Redesigning a nanobody against a bacterial four-helix bundle protein

The starting design is a nanobody (VHH) that sits against a bacterial four-helix bundle protein, reaching it with all three CDR loops and part of its framework. Every structure and binding effect described here is inferred by computation, and none is observed in an experiment.

Target sequence: MFEIKDLRIYQKSLSLVKEVYILIKNNYKLSKDYSLCDQIKRASISVPANISEGFFRSKKSTKNYLEISSGSSNEVVTHLKVIFLVYEINTDKLQEEYIILGKQINAFSSKF

Starting nanobody sequence: EVQLVESGGGLVQAGGSLRLSCVASGIDVDDHFMAWYRQPPGNERDWVATILGDWIEYADSVKGRFTVSRDNAKNTLYLQMNSLEPEDTATYYCWDNLSRIWGQGTLVTVSS

In silico complex, binder last:
């Protein structure tokens, strides 16, 4: 049976959640900003959660959840920019990964 | 009540082609996540292909040889099978993910 784990954007979104957690774990001053860390973690987890929630539903419902997921990907990009500005931590690669993911989710949603 | 009725199976020589149909009632084939599965004699059901909106995925074993399509006016899902091999011998089933309903199946036998 084809399952959510076989969907490439789902797997990518999970791997990027891991990268957000590693970013926080590896940067002590950032890790103590509990409010910002909570917000970026929630946004990052929301990406795969909404892909999973929309997966294999009706065409319209799937599209709606994927659009929400793409919005969450863009939200993570904003949090990563804040992390760069406030803590001077280089987040360029992770920002680009989330921008690409958001575009991929949008392209996928347009099929519905 | 959801009902899926497969047809178009039969005996065909290796290298030949068949087109299977799945006529649906109680659902709109354009709006649902649907799939083709097959069950070789004495074996478990294997995933063949999945369709939702314009998104289509194929199992590696059939990619390039099988094509899924649908006719919304007839509320029918199709599986065009080309370059058939003896290993394609199976009962083919249509599946609707949302209702979790299978069709009764249609037998395809590919002879050497």

Residues are numbered sequentially along each chain, not by an antibody scheme. In CDR1, the binder's Asp30 forms a salt bridge with target Lys59, Asp31 hydrogen-bonds to that lysine's backbone, and Phe33 rests on target Phe56. In CDR2, Leu52, Asp54 and Trp55 gather around the target's C-terminal end. Asn97 in CDR3 also meets target Phe56, while framework residues Tyr37 and Trp47 cover target Met1 and Phe2. Each mutant is compared with the parent, meaning the best design so far.

W55V replaces a CDR2 tryptophan that lies against target Phe2, Phe56, Phe108, Lys111 and Phe112. The W55V variant probably binds less strongly. The model no longer places the nanobody with confidence. Valine is hydrophobic, but it is likely too short to span a patch of phenylalanines drawn from distant parts of the target's sequence.

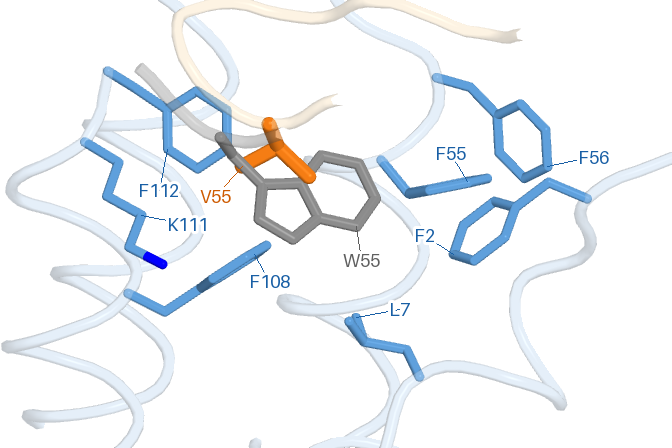
W55V with target Phe2, Phe56, Phe108, Lys111 and Phe112, showing the old side chain in gray, the new one in orange and the target's residues in blue. Only one of the repeated predictions is pictured each time, with dashes for its possible hydrogen bonds; the discussion ignores those that don't recur across predictions.

W55Y puts a different aromatic ring against the same phenylalanines and Lys111. With W55Y, the predicted association with the target seems to deteriorate. Again no reliable binding arrangement emerges. Tyrosine offers less ring surface than tryptophan, and its hydroxyl may lack a partner in such nonpolar surroundings.

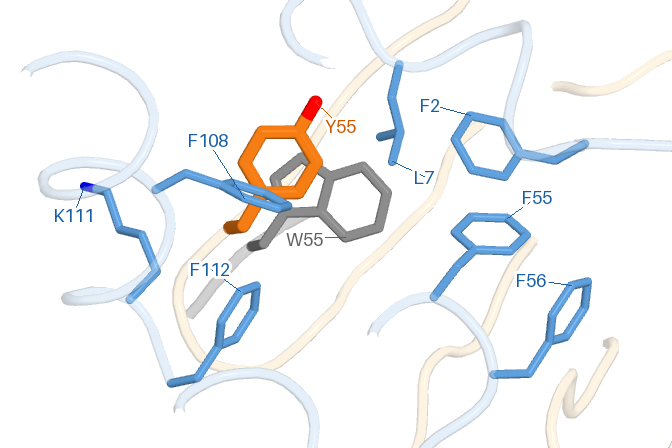
W55Y beside target Phe2, Phe56, Phe108, Lys111 and Phe112.

F33W enlarges the CDR1 ring that rests on target Phe56. The prediction is a much better binder. Trp33 keeps Phe56, extends to target Phe55 and Thr62, and hydrogen-bonds to Thr62 and the backbone of target Arg57. Elsewhere, the binder's Thr50 comes to rest on target Phe2. The indole appears to suit this partly aromatic, partly polar spot because it combines a broad face with an NH donor that phenylalanine lacks. F33W is carried forward into the parent.

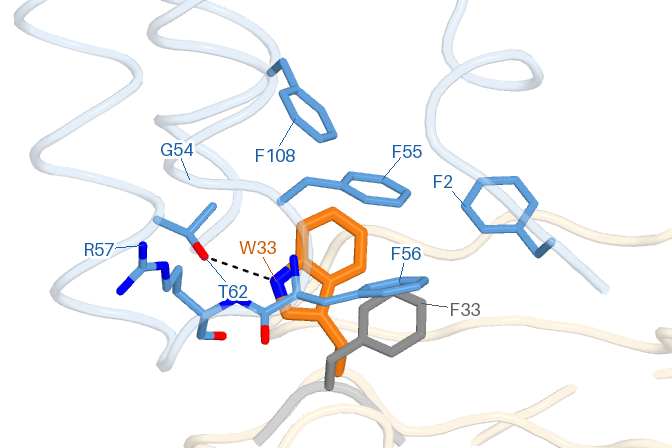
F33W with target Phe55, Phe56, Arg57 and Thr62.

L98F changes a CDR3 leucine that leans on target Ser58. Computed binding deteriorates sharply versus the parent. The phenylalanine gives up Ser58 and only grazes target Phe56. A rigid ring may fit this stretch of the target's loop less well than leucine does, so the added bulk yields little useful contact.

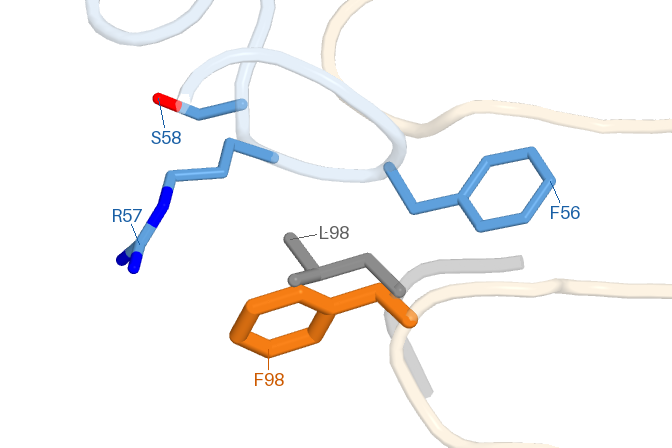
L98F next to target Phe56, Arg57 and Ser58.

D30S alters the CDR1 aspartate that forms the salt bridge with target Lys59. The D30S variant probably binds far less strongly. Its position on the target becomes uncertain. Serine is short and neutral, so it cannot balance the lysine's charge, and the result suggests that this ion pair helps to locate CDR1.

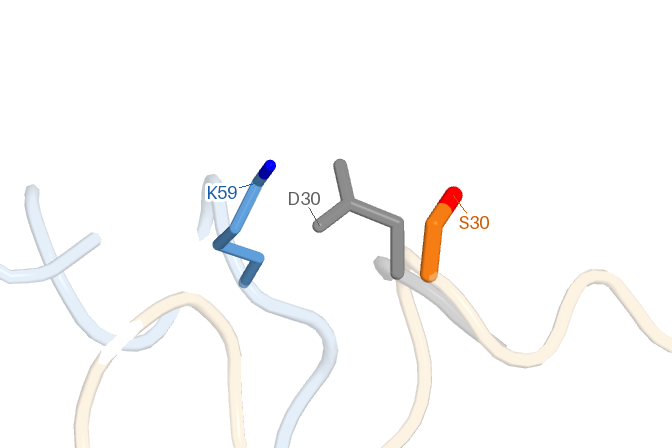
D30S and target Lys59.

D54Q lengthens and neutralizes a CDR2 aspartate whose backbone hydrogen-bonds to the backbone of target Lys111. With D54Q, the modelled association seems to weaken greatly. Gln54 retains that bond and also lies against the lysine, while the binder's Thr50 loses target Phe2. Aspartate's negative charge may be useful near Lys111, although the parent shows no salt bridge there.

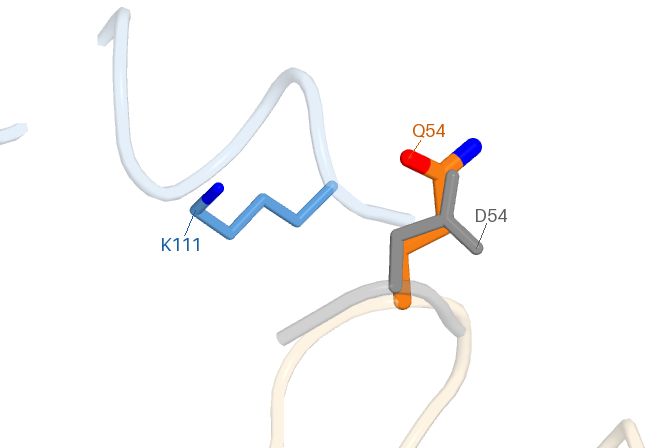
D54Q and target Lys111.

D54T puts a small, branched, hydroxyl-bearing residue at the same backbone link to target Lys111. The expected result is a much worse binder. Thr54 preserves the link and adds a hydrogen bond to the lysine's backbone, so the contacts do not explain the loss. An extra hydrogen bond need not mean a better design.

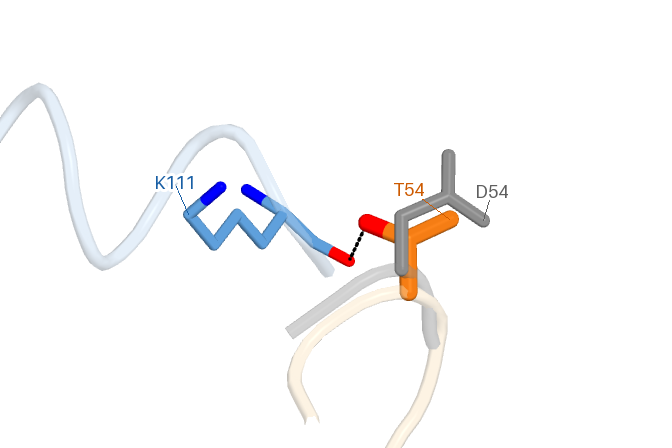
D54T alongside target Lys111.

W55V now enters the parent that carries Trp33, where Trp55 touches target Phe2, Leu7, Phe108, Lys111 and Phe112. Predicted binding falls steeply relative to the parent. As before, the model cannot settle on a placement. The larger ring at position 33 apparently cannot stand in for the one at position 55, and each seems to serve its own part of the surface.

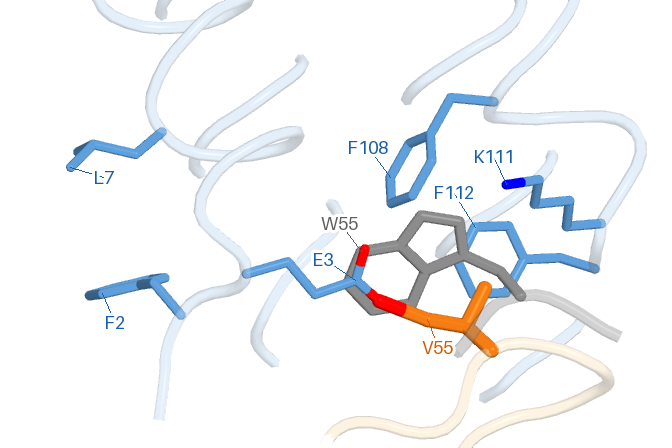
W55V in the Trp33 background, with target Phe2, Leu7, Phe108, Lys111 and Phe112.

D54N keeps nearly the shape of the aspartate linked to target Lys111 but removes its charge. The D54N variant probably binds much more weakly. Asn54 maintains the backbone bond and rests against the lysine. Because the change in size is minimal, this mutant points to the carboxylate itself, which could matter for electrostatic attraction or for the shape of CDR2.

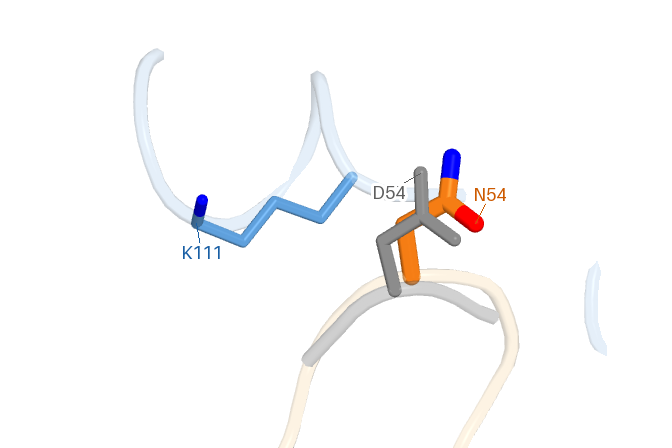
D54N beside target Lys111.

D54W swaps that same aspartate, with its backbone bond to target Lys111, for the largest aromatic residue. With D54W, the computed association appears to worsen greatly. No dependable model of the complex results. Like the other replacements here, tryptophan removes the charge, and its bulk may also disturb the loop that presents the binder's Trp55.

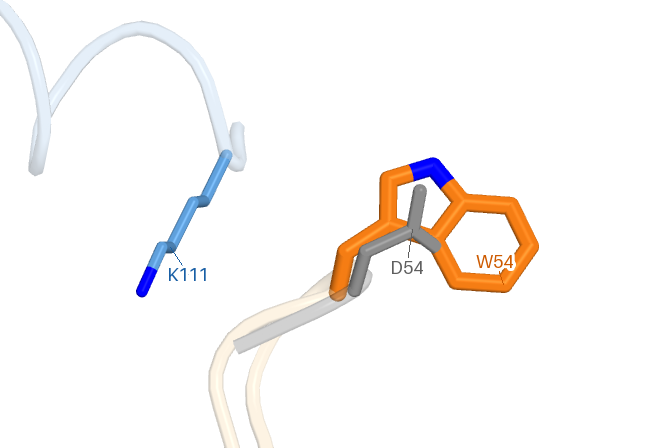
D54W with target Lys111.

W33I replaces the indole that contacts target Phe55, Phe56 and Thr62 and hydrogen-bonds to Thr62 and the Arg57 backbone. The prediction is a far poorer binder. The nanobody has no well-defined position on the target. Isoleucine has neither a flat face nor a side-chain donor, so it presumably cannot reproduce either part of the tryptophan's role.

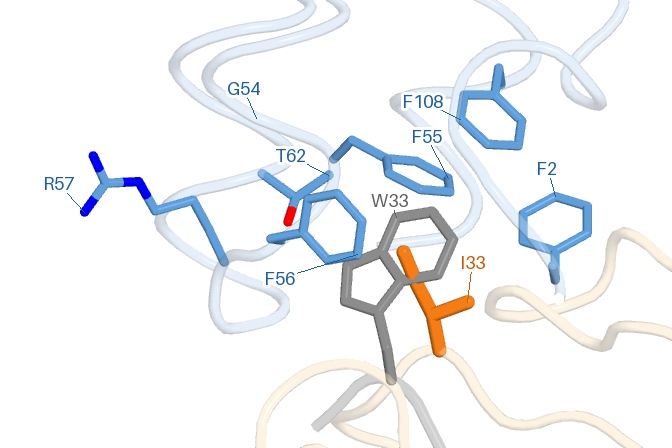
W33I among target Phe55, Phe56, Arg57 and Thr62.

W55F trims the ring that touches target Phe2, Leu7, Phe108, Lys111 and Phe112. Modelled binding declines compared with the parent. The new phenylalanine keeps all those partners except Leu7, and the surrounding interface shifts. The binder's Trp33 gains target Phe112, Trp47 gains Met1 and Glu57 gains Phe2, while Tyr37 loses both Met1 and its hydrogen bond to the Phe2 backbone. A nonpolar ring seems enough to preserve a defined complex, but tryptophan probably fills the site more completely.

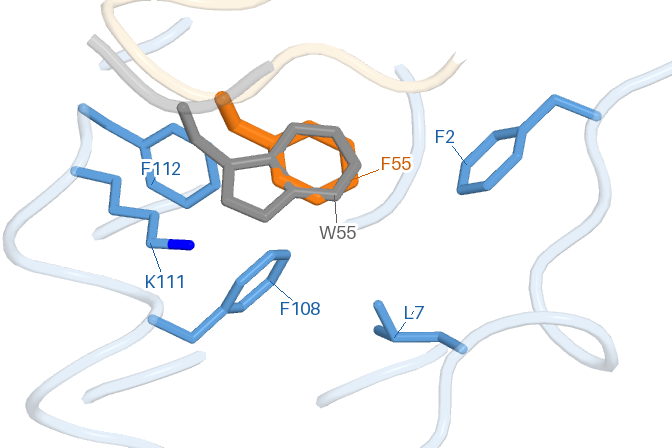
W55F with target Phe2, Leu7, Phe108, Lys111 and Phe112.

W33M puts a flexible, sulfur-containing chain in place of the indole that engages target Phe55, Phe56, Arg57 and Thr62. The W33M variant probably binds far less strongly. Met33 makes no consistent contact with the target. The binder's Trp47 picks up target Met1 and Trp55 picks up Phe55, but Thr50 loses Phe2 and Asn97 loses Phe56. Together with the isoleucine result, this suggests that hydrophobicity alone is insufficient at position 33.

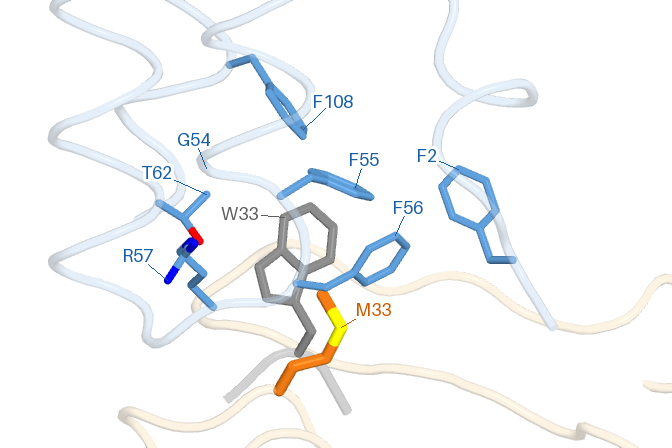
W33M near target Phe55, Phe56, Arg57 and Thr62.

D30E adds a methylene to the acid that pairs with target Lys59. With D30E, the predicted association seems to deteriorate severely. The model loses confidence in where the nanobody sits. Since glutamate keeps the charge and still fares badly, as serine does, the site probably needs a carboxylate at aspartate's particular reach.

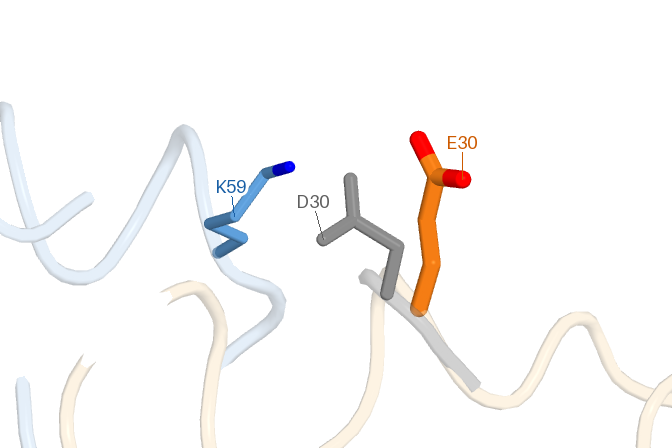
D30E and target Lys59.

N97G removes the side chain of a CDR3 asparagine that lies against target Phe56. The model predicts a better binder. Gly97 only brushes Phe56, but the binder's Trp95 now rests on that ring, and the Asp30 backbone gains a hydrogen bond to target Lys59. In exchange, Asp31 loses a hydrogen bond to the Lys59 backbone and Trp33 loses its bond to the target's Arg57 backbone. Glycine may supply the room or flexibility for a large aromatic to replace a polar amide against Phe56. N97G joins F33W in the parent.

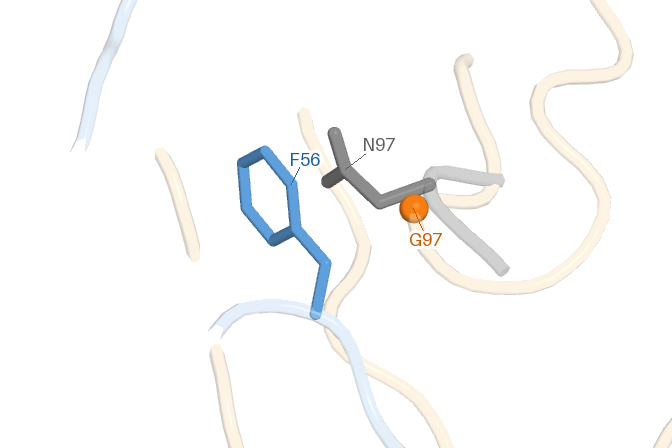
N97G beside target Phe56.

L52W enlarges a CDR2 leucine that nestles against target Lys59, Thr62 and Phe112. Computed binding drops sharply against the parent. Trp52 keeps Thr62 and Phe112 and reaches target Phe55 and Phe108, but leaves Lys59. The binder's Asp54 gains contact with target Lys111, whereas Asp30 loses its backbone bond to Lys59 and Trp33 loses both its contact and its hydrogen bond with Thr62. The new indole probably competes with Trp33 for space, gaining contacts at its neighbor's expense.

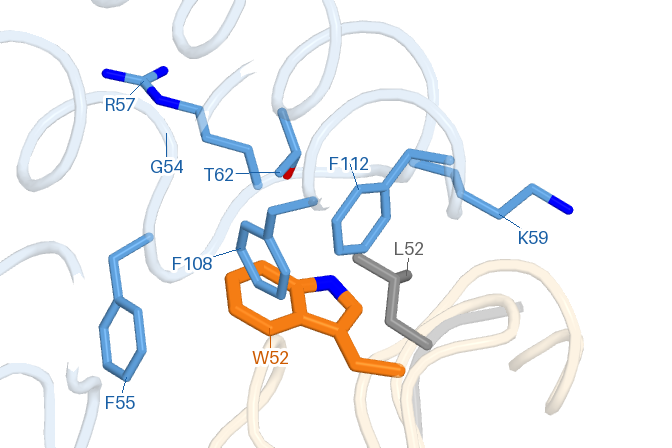
L52W with target Phe55, Lys59, Thr62, Phe108 and Phe112.

The best design overall is F33W+N97G. It is predicted to bind much better than the starting nanobody, and its interface is modelled with confidence.

Final nanobody sequence: EVQLVESGGGLVQAGGSLRLSCVASGIDVDDHWMAWYRQPPGNERDWVATILGDWIEYADSVKGRFTVSRDNAKNTLYLQMNSLEPEDTATYYCWDGLSRIWGQGTLVTVSS

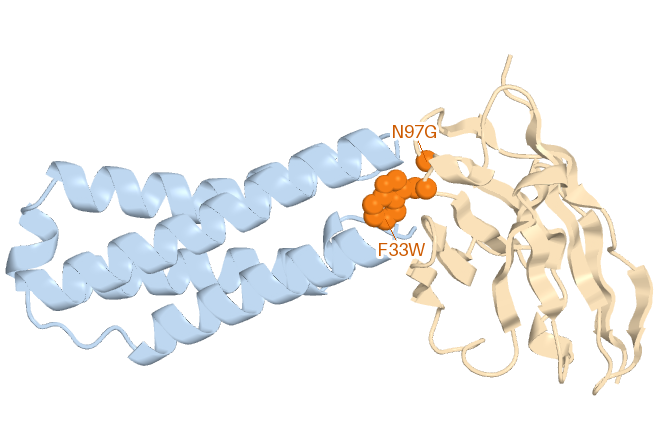
The whole final complex, with the target in pale blue, the binder in pale orange and the changed positions, F33W and N97G, as orange spheres.

The predictions favor a binder that covers the target's phenylalanine-rich surface with large, well-placed rings. In the final model, Trp33 lies against target Phe55, Phe56, Thr62 and Phe108 and hydrogen-bonds to Thr62, while Trp55 covers target Phe2, Leu7, Phe108 and Lys111. Tryptophan is preferred to everything else tried at both positions. Glycine is favored over asparagine at 97, with the binder's Trp95 taking up target Phe56. The binder's Tyr37, Trp47, Thr50 and Trp102 surround the target's N-terminus, and Glu57 pairs with target Arg8, although no mutant tests these contacts directly.

Near the target's lysines, the predictions favor aspartate specifically, at 30 for the salt bridge with Lys59 and at 54 beside Lys111, where the reason is less clear. They also favor keeping leucine at 52 and 98. The changes to avoid are shrinking Trp33 or Trp55, neutralizing or lengthening either aspartate, and placing aromatic rings at 52, 54 or 98, where extra bulk brings no predicted benefit and may displace the contacts that hold the interface together.